The target was the proteic killer suppression protein from Pseudomonadota.

Target sequence: MTIKNPHKAFLHPGLRRFWLSGAQDLSGISPTWAKALRLALVHLDSAKSLVDIQAAYGRIKNVKLLAGHNRRYAMEINSNWRLTFNCDDPSSGEVTLLDIEDLHRRGGAKRH

Starting nanobody (VHH) sequence: QVQLVESGGGLVQAGGSLRLSCAASGFTVSNYVNAWYRQAPGKQRELVAATNTAGNTNYADFVKGRFTISRGNAKNTVYLQMNSLSVEDTAVYYCATLQLYTDKPLKLYWGQGTQVTVSS

Here is the predicted structure of the unmutated complex.
């Protein structure tokens, strides 16, 4: 799976700038997230399926499927914040709608 | 308990065919993502084929239409039909299942692997 259209795939403008700058532009994210985000995004861009992502070692925690309609997943950045994305087909496909959310709250996510 | 047991590997001449089987227990194969991976000596494990719960399939580019992933629901088994084999297909083949539950970490299970050796 890949981030096929980076200009359109990101819901989070700071995350888009971070990715497109090769992890050099931190103006829209916390600098403390940069290493975790870079590793997560590189894995999402290079993986052939969610199986690859779940199999990887590193500081990224397990991928979690979120409630909703239903192809939205989360990867941990830190104790509060997650990199979230859509993947319509976990056996293949691309990732879209990438965002940074706090998922600890009952009643819904908080966007960054 | 989830278990995956591969069988059907062996020695085959180039141009030949093999069918790999992955017998599953502790879950129903059609309810989850199923995949075949392979690993040749000195190489990283790589995706060969995967199928989702809707039956859509994904194949690595090197498969080039030679392999087919399928399920036998009556036997709770995942298959990989491999045709037109070449020496580059020599590897240990692993089946896997990725189990997706709402609001839980994804669960990934692997079988033990079965050796496929293609001689010229």
């Amino acid at each position: 799976m890949t981030i096929k259209n980076p200009h359109k795939a990101f819901l989070h403008p700071g995350l888009r700038r971070f990715w497109l700058s090769g992890a050099q532009d931190l103006s829209g994210i916390s600098p403390t997230w940069a290493k975790a985000l870079r590793l997560a995004l590189v894995h999402l861009d290079s993986a052939k399926s969610l199986v690859d992502i779940q199999a990887a070692y590193g500081r990224i925690k397990n991928v979690k499927l979120l409630a909703g309609h239903n192809r939205r997943y989360a990867m941990e950045i830190n104790s509060n914040w997650r990199l979230t994305f859509n993947c319509d087909d976990p056996s293949s496909g691309e990732v879209t709608l990438l965002d940074i959310e706090d998922l600890h709250r009952r009643g819904g996510a908080k966007r960054h | 308990q989830v278990q995956l047991v591969e069988s059907g590997g062996g020695l085959v001449q180039a141009g030949g065919s093999l069918r790999l089987s992955c017998a599953a227990s502790g879950f129903t194969v059609s309810n989850y993502v199923n995949a075949w991976y392979r690993q040749a000596p000195g190489k990283q494990r790589e995706l060969v084929a995967a199928t989702n719960t809707a039956g859509n399939t994904n194949y690595a580019d090197f498969v080039k239409g030679r392999f087919t992933i399928s399920r036998g629901n009556a036997k709770n088994t995942v298959y990989l039909q491999m045709n037109s084999l070449s020496v580059e297909d020599t590897a240990v083949y692993y089946c896997a299942t990725l189990q997706l539950y709402t609001d839980k970490p994804l669960k990934l299970y692997w079988g033990q692997g079965t050796q496929v050796t293609v001689s010229s």

All structures and binding outcomes described here were predicted by computer, not measured.

## Variant 1: L106Y

L106Y, in the binder's CDR3, was predicted to bind far worse than the starting design. L106 had nestled among target residues L50, Q54, V63, K64 and Y73, its backbone hydrogen-bonded to Q54 and to the backbone of V63. With tyrosine there, the binder could not be placed reliably, perhaps because a rigid ring with a polar tip did not fit this largely nonpolar niche.

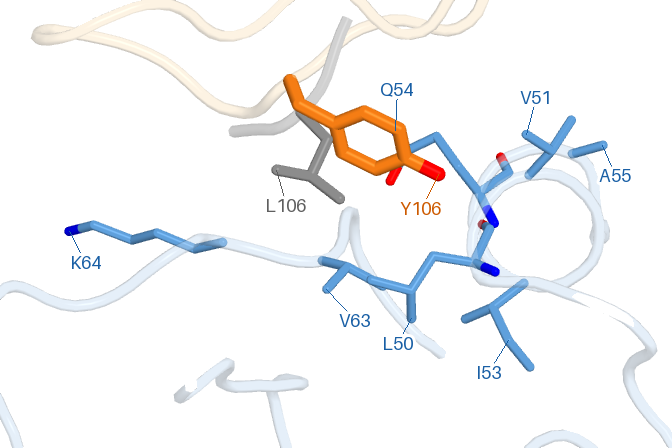
L106Y laid onto the earlier design's pose, with the old side chain gray, the new one orange, and target residues including L50, Q54, V63 and K64 blue. Throughout, dashed lines are the polar contacts of just the one model drawn; only those that persist from model to model count as bonds in the text.

## Variant 2: L98F

Another CDR3 substitution, L98F, also gave far worse predicted binding than the start. The leucine had rested against target residues L50, V51 and Q54, whereas the phenylalanine variant had no dependable binding geometry. Since both side chains are hydrophobic, the likely difficulty was size or shape: a flat ring cannot always stand in for a branched aliphatic group.

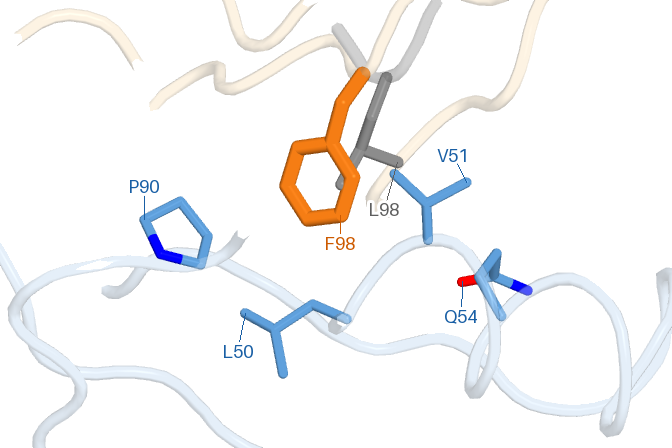
L98F with target residues L50, V51, Q54 and P90.

## Variant 3: L98Y

With L98Y, the binder was again predicted to bind far worse than the start. No credible arrangement replaced the leucine's contacts with target L50, V51 and Q54. A hydroxyl group evidently did not redeem the ring, which strengthened the inference that aromatic bulk suited this position poorly.

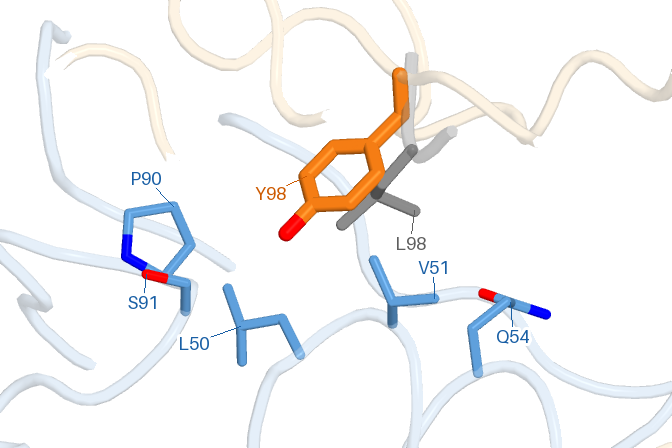
L98Y with target residues L50, V51, Q54, P90 and S91.

## Variant 4: T102E

The CDR3 substitution T102E was predicted to bind better than the start and became the running best. Threonine had lain against target A67. Glutamate kept that contact and added a hydrogen bond to the backbone of target G68. Its greater length probably brought a good hydrogen-bond acceptor within reach of this loop, whose small side chains leave the main chain accessible.

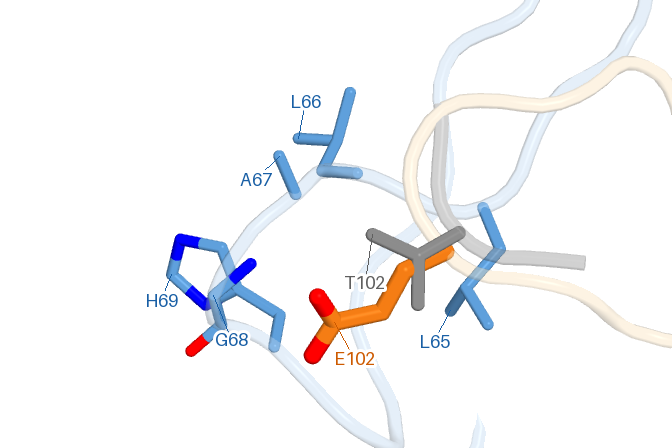
T102E beside the target segment from L65 to H69.

## Variant 5: N52S

N52S, in CDR2, was predicted to bind worse than the running best and was set aside. Asparagine had touched target D89 and formed a hydrogen bond with it, while serine met target P90 instead. The shorter side chain apparently could not reach the aspartate, and in this background the proline contact did not seem to compensate.

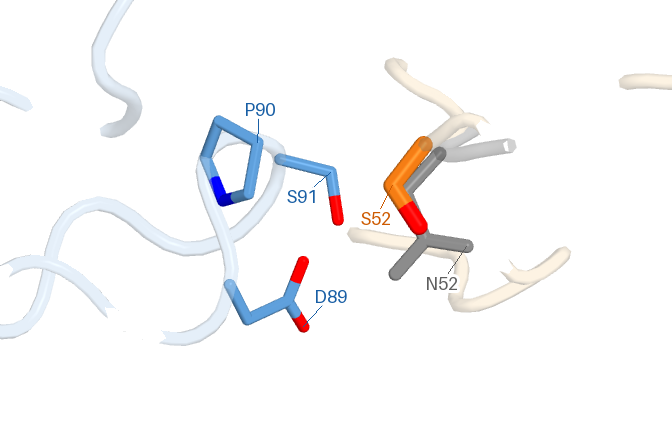
N52S with target residues D89, P90 and S91.

## Variant 6: L108D

Predicted binding became far worse than that of the running best with L108D. This CDR3 leucine had covered V51, Q54 and A55 on a target helix, and with aspartate the binder's position was uncertain. Burying a carboxylate against valine and alanine would strip away its water without supplying a partner, a plausible reason for the loss.

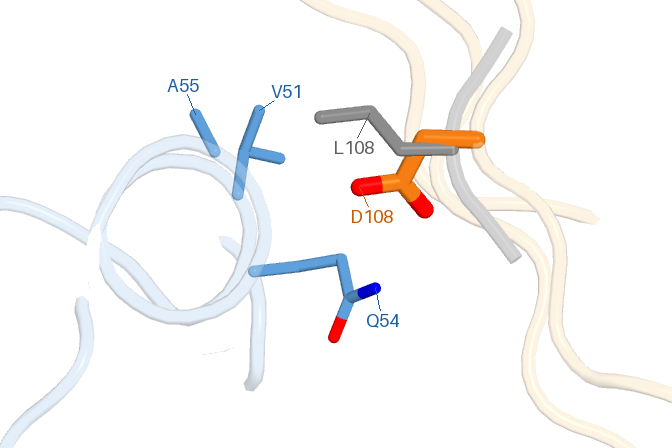
L108D laid onto the earlier design's pose, with target residues V51, Q54 and A55.

## Variant 7: N52S/D103G

The pair N52S/D103G was predicted to bind better, and both substitutions joined T102E in the running best. Binder position 52 again traded its hydrogen bond to target D89 for contact with P90. In CDR3, D103 had formed a salt bridge with target K64 and touched A67. Glycine gave up both but preserved the main-chain hydrogen bond to target L65. Elsewhere, binder N56 came against target D89, and binder V33 lost touch with target S91.

Because N52S alone had been unfavorable, the gain pointed to D103G, at least alongside serine. The lost side-chain contacts did not explain it. Glycine can adopt backbone angles that strain other residues, so it may have eased the loop into its bound shape.

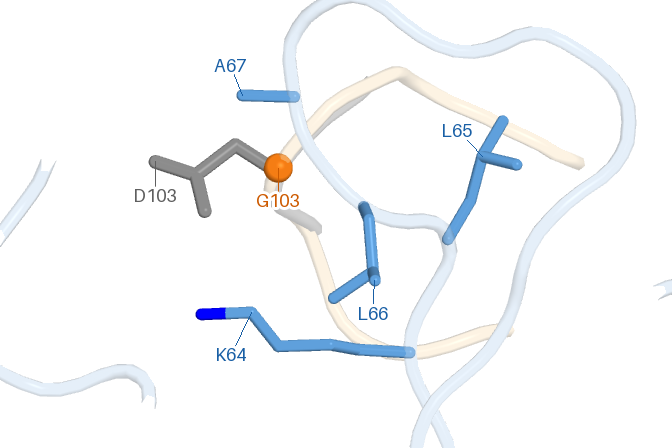
D103G with target residues K64, L65, L66 and A67.

## Variant 8: L98N

L98N was predicted to bind far worse than the new running best. Where leucine had met target L50, V51 and Q54, asparagine yielded no trustworthy complex. Its side chain is close to leucine's in size but polar. Taken with the aromatic variants, this suggested that the site needed both nonpolar character and the appropriate shape.

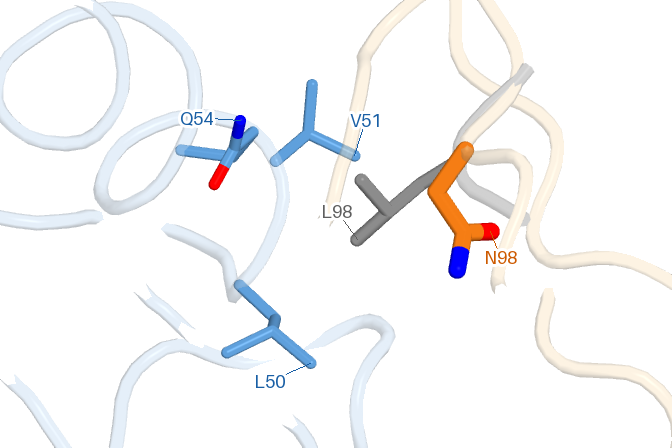
L98N laid onto the earlier design's pose, with target residues L50, V51 and Q54.

## Variant 9: K104F

For K104F, in CDR3, the prediction was far worse binding than the running best. K104 had engaged the target through a hydrogen bond between its backbone and that of target L65, and the variant had no well-defined placement. Phenylalanine offers the same backbone groups, so that contact alone did not account for the result. An effect on the loop's conformation was one possibility.

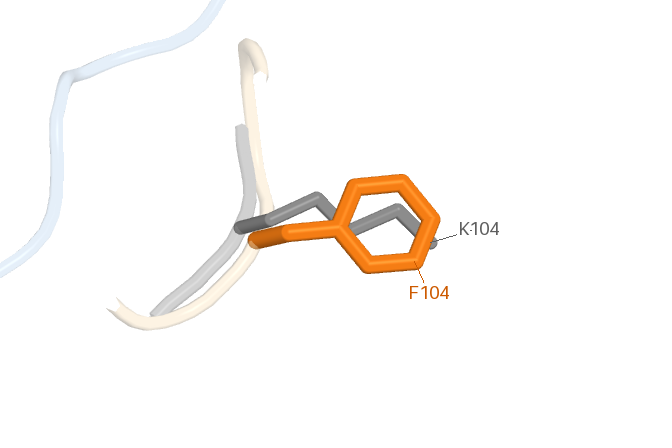
K104F, with no target residue near enough to be drawn.

## Variant 10: G103D/L106A

Combining two CDR3 substitutions in G103D/L106A gave a design predicted to bind far worse than the running best. G103 had been hydrogen-bonded to the backbone of target L65, and L106 had filled the space among target L50, Q54, V63, K64 and Y73. Neither new residue's contacts could be assigned with confidence. Alanine might have left a cavity and aspartate might have restricted the loop, but their effects could not be separated.

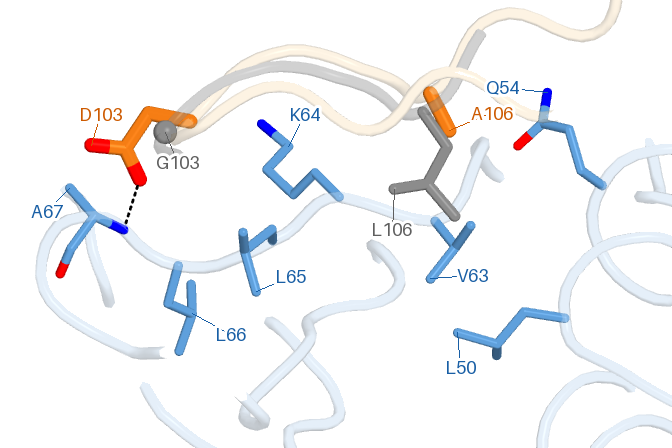
G103D/L106A with target residues L50, Q54 and V63 through A67.

## Variant 11: E102N

The E102N variant was predicted to bind far worse than the running best. Glutamate had been hydrogen-bonded to the backbone of target G68, and with asparagine no convincing complex emerged. Like the original threonine, asparagine is shorter and uncharged, so reach, charge or both probably mattered more than polarity alone.

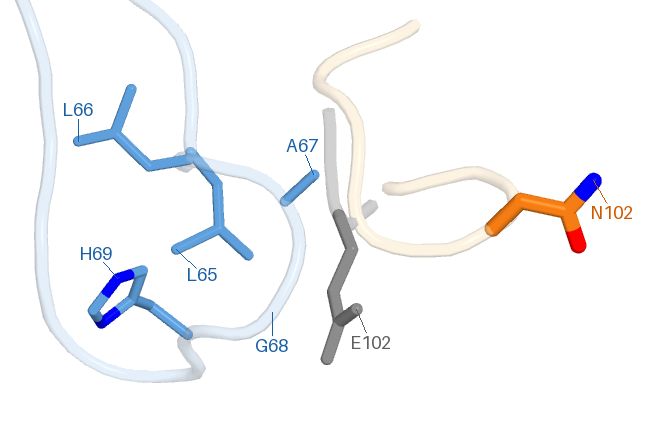
E102N laid onto the earlier design's pose, with target residues L65 through H69.

## Variant 12: A50S/L106D

A50S/L106D left predicted binding far worse than that of the running best. A50, in CDR2, had sat against target S91, while L106 had occupied the niche that included target L50, V63 and Y73. The variant's binding mode was unresolved. A charge in that niche seemed the likelier cause on chemical grounds, although neither substitution was tested alone.

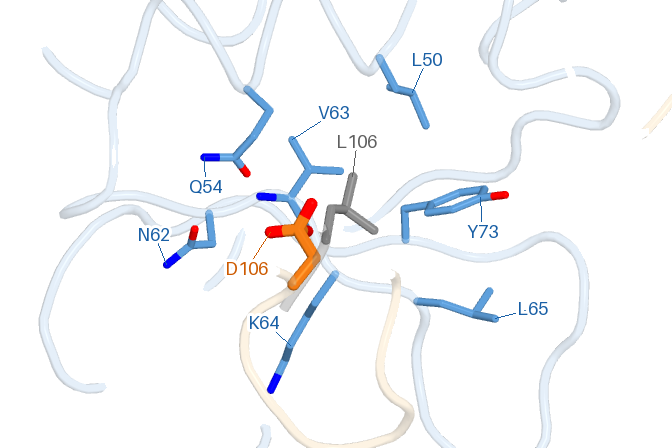
L106D with target residues including L50, Q54, V63, K64 and Y73.

## Variant 13: G103I

With G103I, the design was predicted to bind far worse than the running best. Glycine had paired its backbone with that of target L65, whereas isoleucine left the interface uncertain. A bulky side chain branched at the β-carbon narrows the available backbone angles and may crowd its neighbors, consistent with the idea that this position benefited from being small and flexible.

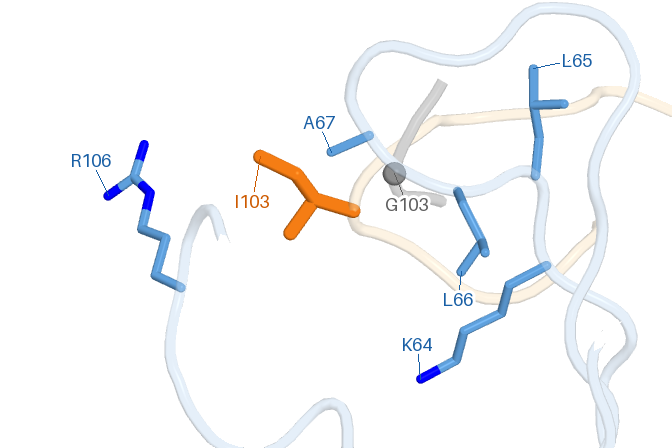
G103I with target residues K64, L65, L66, A67 and R106.

## Variant 14: P105Q

P105Q, also in CDR3, was predicted to bind far worse than the running best. The proline had only grazed target V63 and K64, yet the glutamine variant could not be positioned with any assurance. Such light contact hardly explained so large a loss. Proline's ring may instead have braced the backbone between binder K104 and L106, both of which formed main-chain hydrogen bonds to the target.

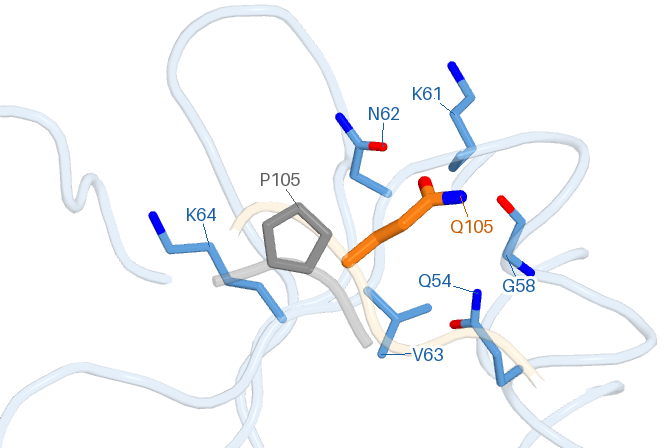
P105Q laid onto the earlier design's pose, with target residues including N62, V63 and K64.

## Variant 15: Y32F

Y32F, in CDR1, was predicted to bind better and was carried into the running best. Neither tyrosine nor phenylalanine made persistent contact with the target, so the interface offered no direct explanation. Removing the hydroxyl may have changed how the binder's own loops settled against one another.

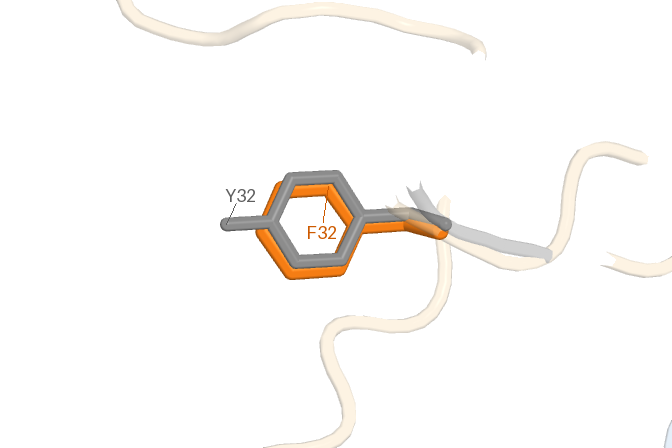
Y32F, with no target residue near enough to be drawn.

## Variant 16: L108A

Shortening a CDR3 side chain through L108A gave far worse predicted binding than the running best. Leucine had spanned target V51, Q54 and A55, and alanine supported no reliable placement. Since alanine introduces no charge, the result suggested that losing leucine's nonpolar surface was damaging in itself, and might also have accounted for much of the effect of L108D.

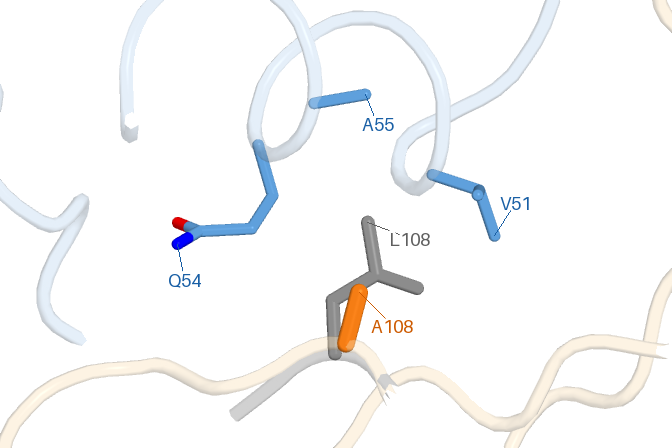
L108A laid onto the earlier design's pose, with target residues V51, Q54 and A55.

## The overall best design

Variant 15, carrying Y32F/N52S/T102E/D103G, ranked highest. It was predicted to bind far better than the start, with a confidently modelled interface.

Its sequence: QVQLVESGGGLVQAGGSLRLSCAASGFTVSNFVNAWYRQAPGKQRELVAATSTAGNTNYADFVKGRFTISRGNAKNTVYLQMNSLSVEDTAVYYCATLQLYEGKPLKLYWGQGTQVTVSS

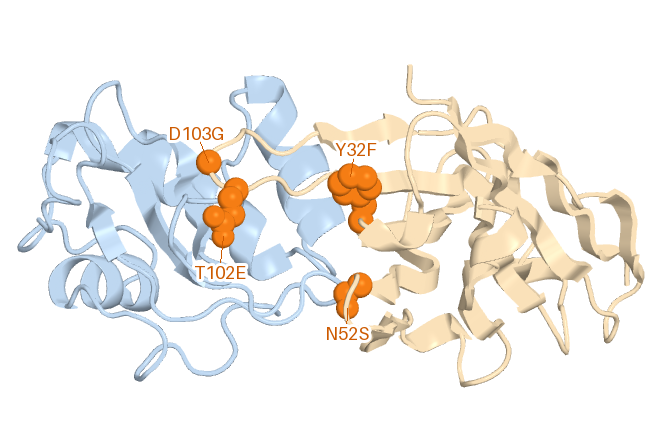
The whole final complex, with the target pale blue, the binder pale orange, and side chains that differ from the start shown as orange spheres.

## What the predictions favored

Against the target's helical patch from L50 to A55, the predictions favored leucine at binder positions 98, 106 and 108, with L106 also reaching target V63 and Y73. Medium-sized, branched, nonpolar side chains appeared to carry this part of the interface.

Along the neighboring target loop, recognition ran largely through the backbone: binder G103 and K104 paired with target L65, and binder L106 with target V63. Glycine at 103, lysine at 104 and proline at 105 were preferred, probably for the shape they allowed CDR3. Glutamate was the best residue tried at 102, although in the final complex it lay against target L65 without its earlier bond to G68.

Around this core, the binder's framework Y37 formed hydrogen bonds with target S49 and D52, and binder N58 with the backbones of target K48 and S91, though neither was varied. Phenylalanine was preferred to tyrosine at binder position 32, while serine at 52 was retained only together with G103.

The predictions argued against aromatic rings at binder positions 98, 104 and 106, against polar, charged or much smaller replacements for the leucines, and against exchanging the loop's glycine or proline merely because they offered little side-chain contact.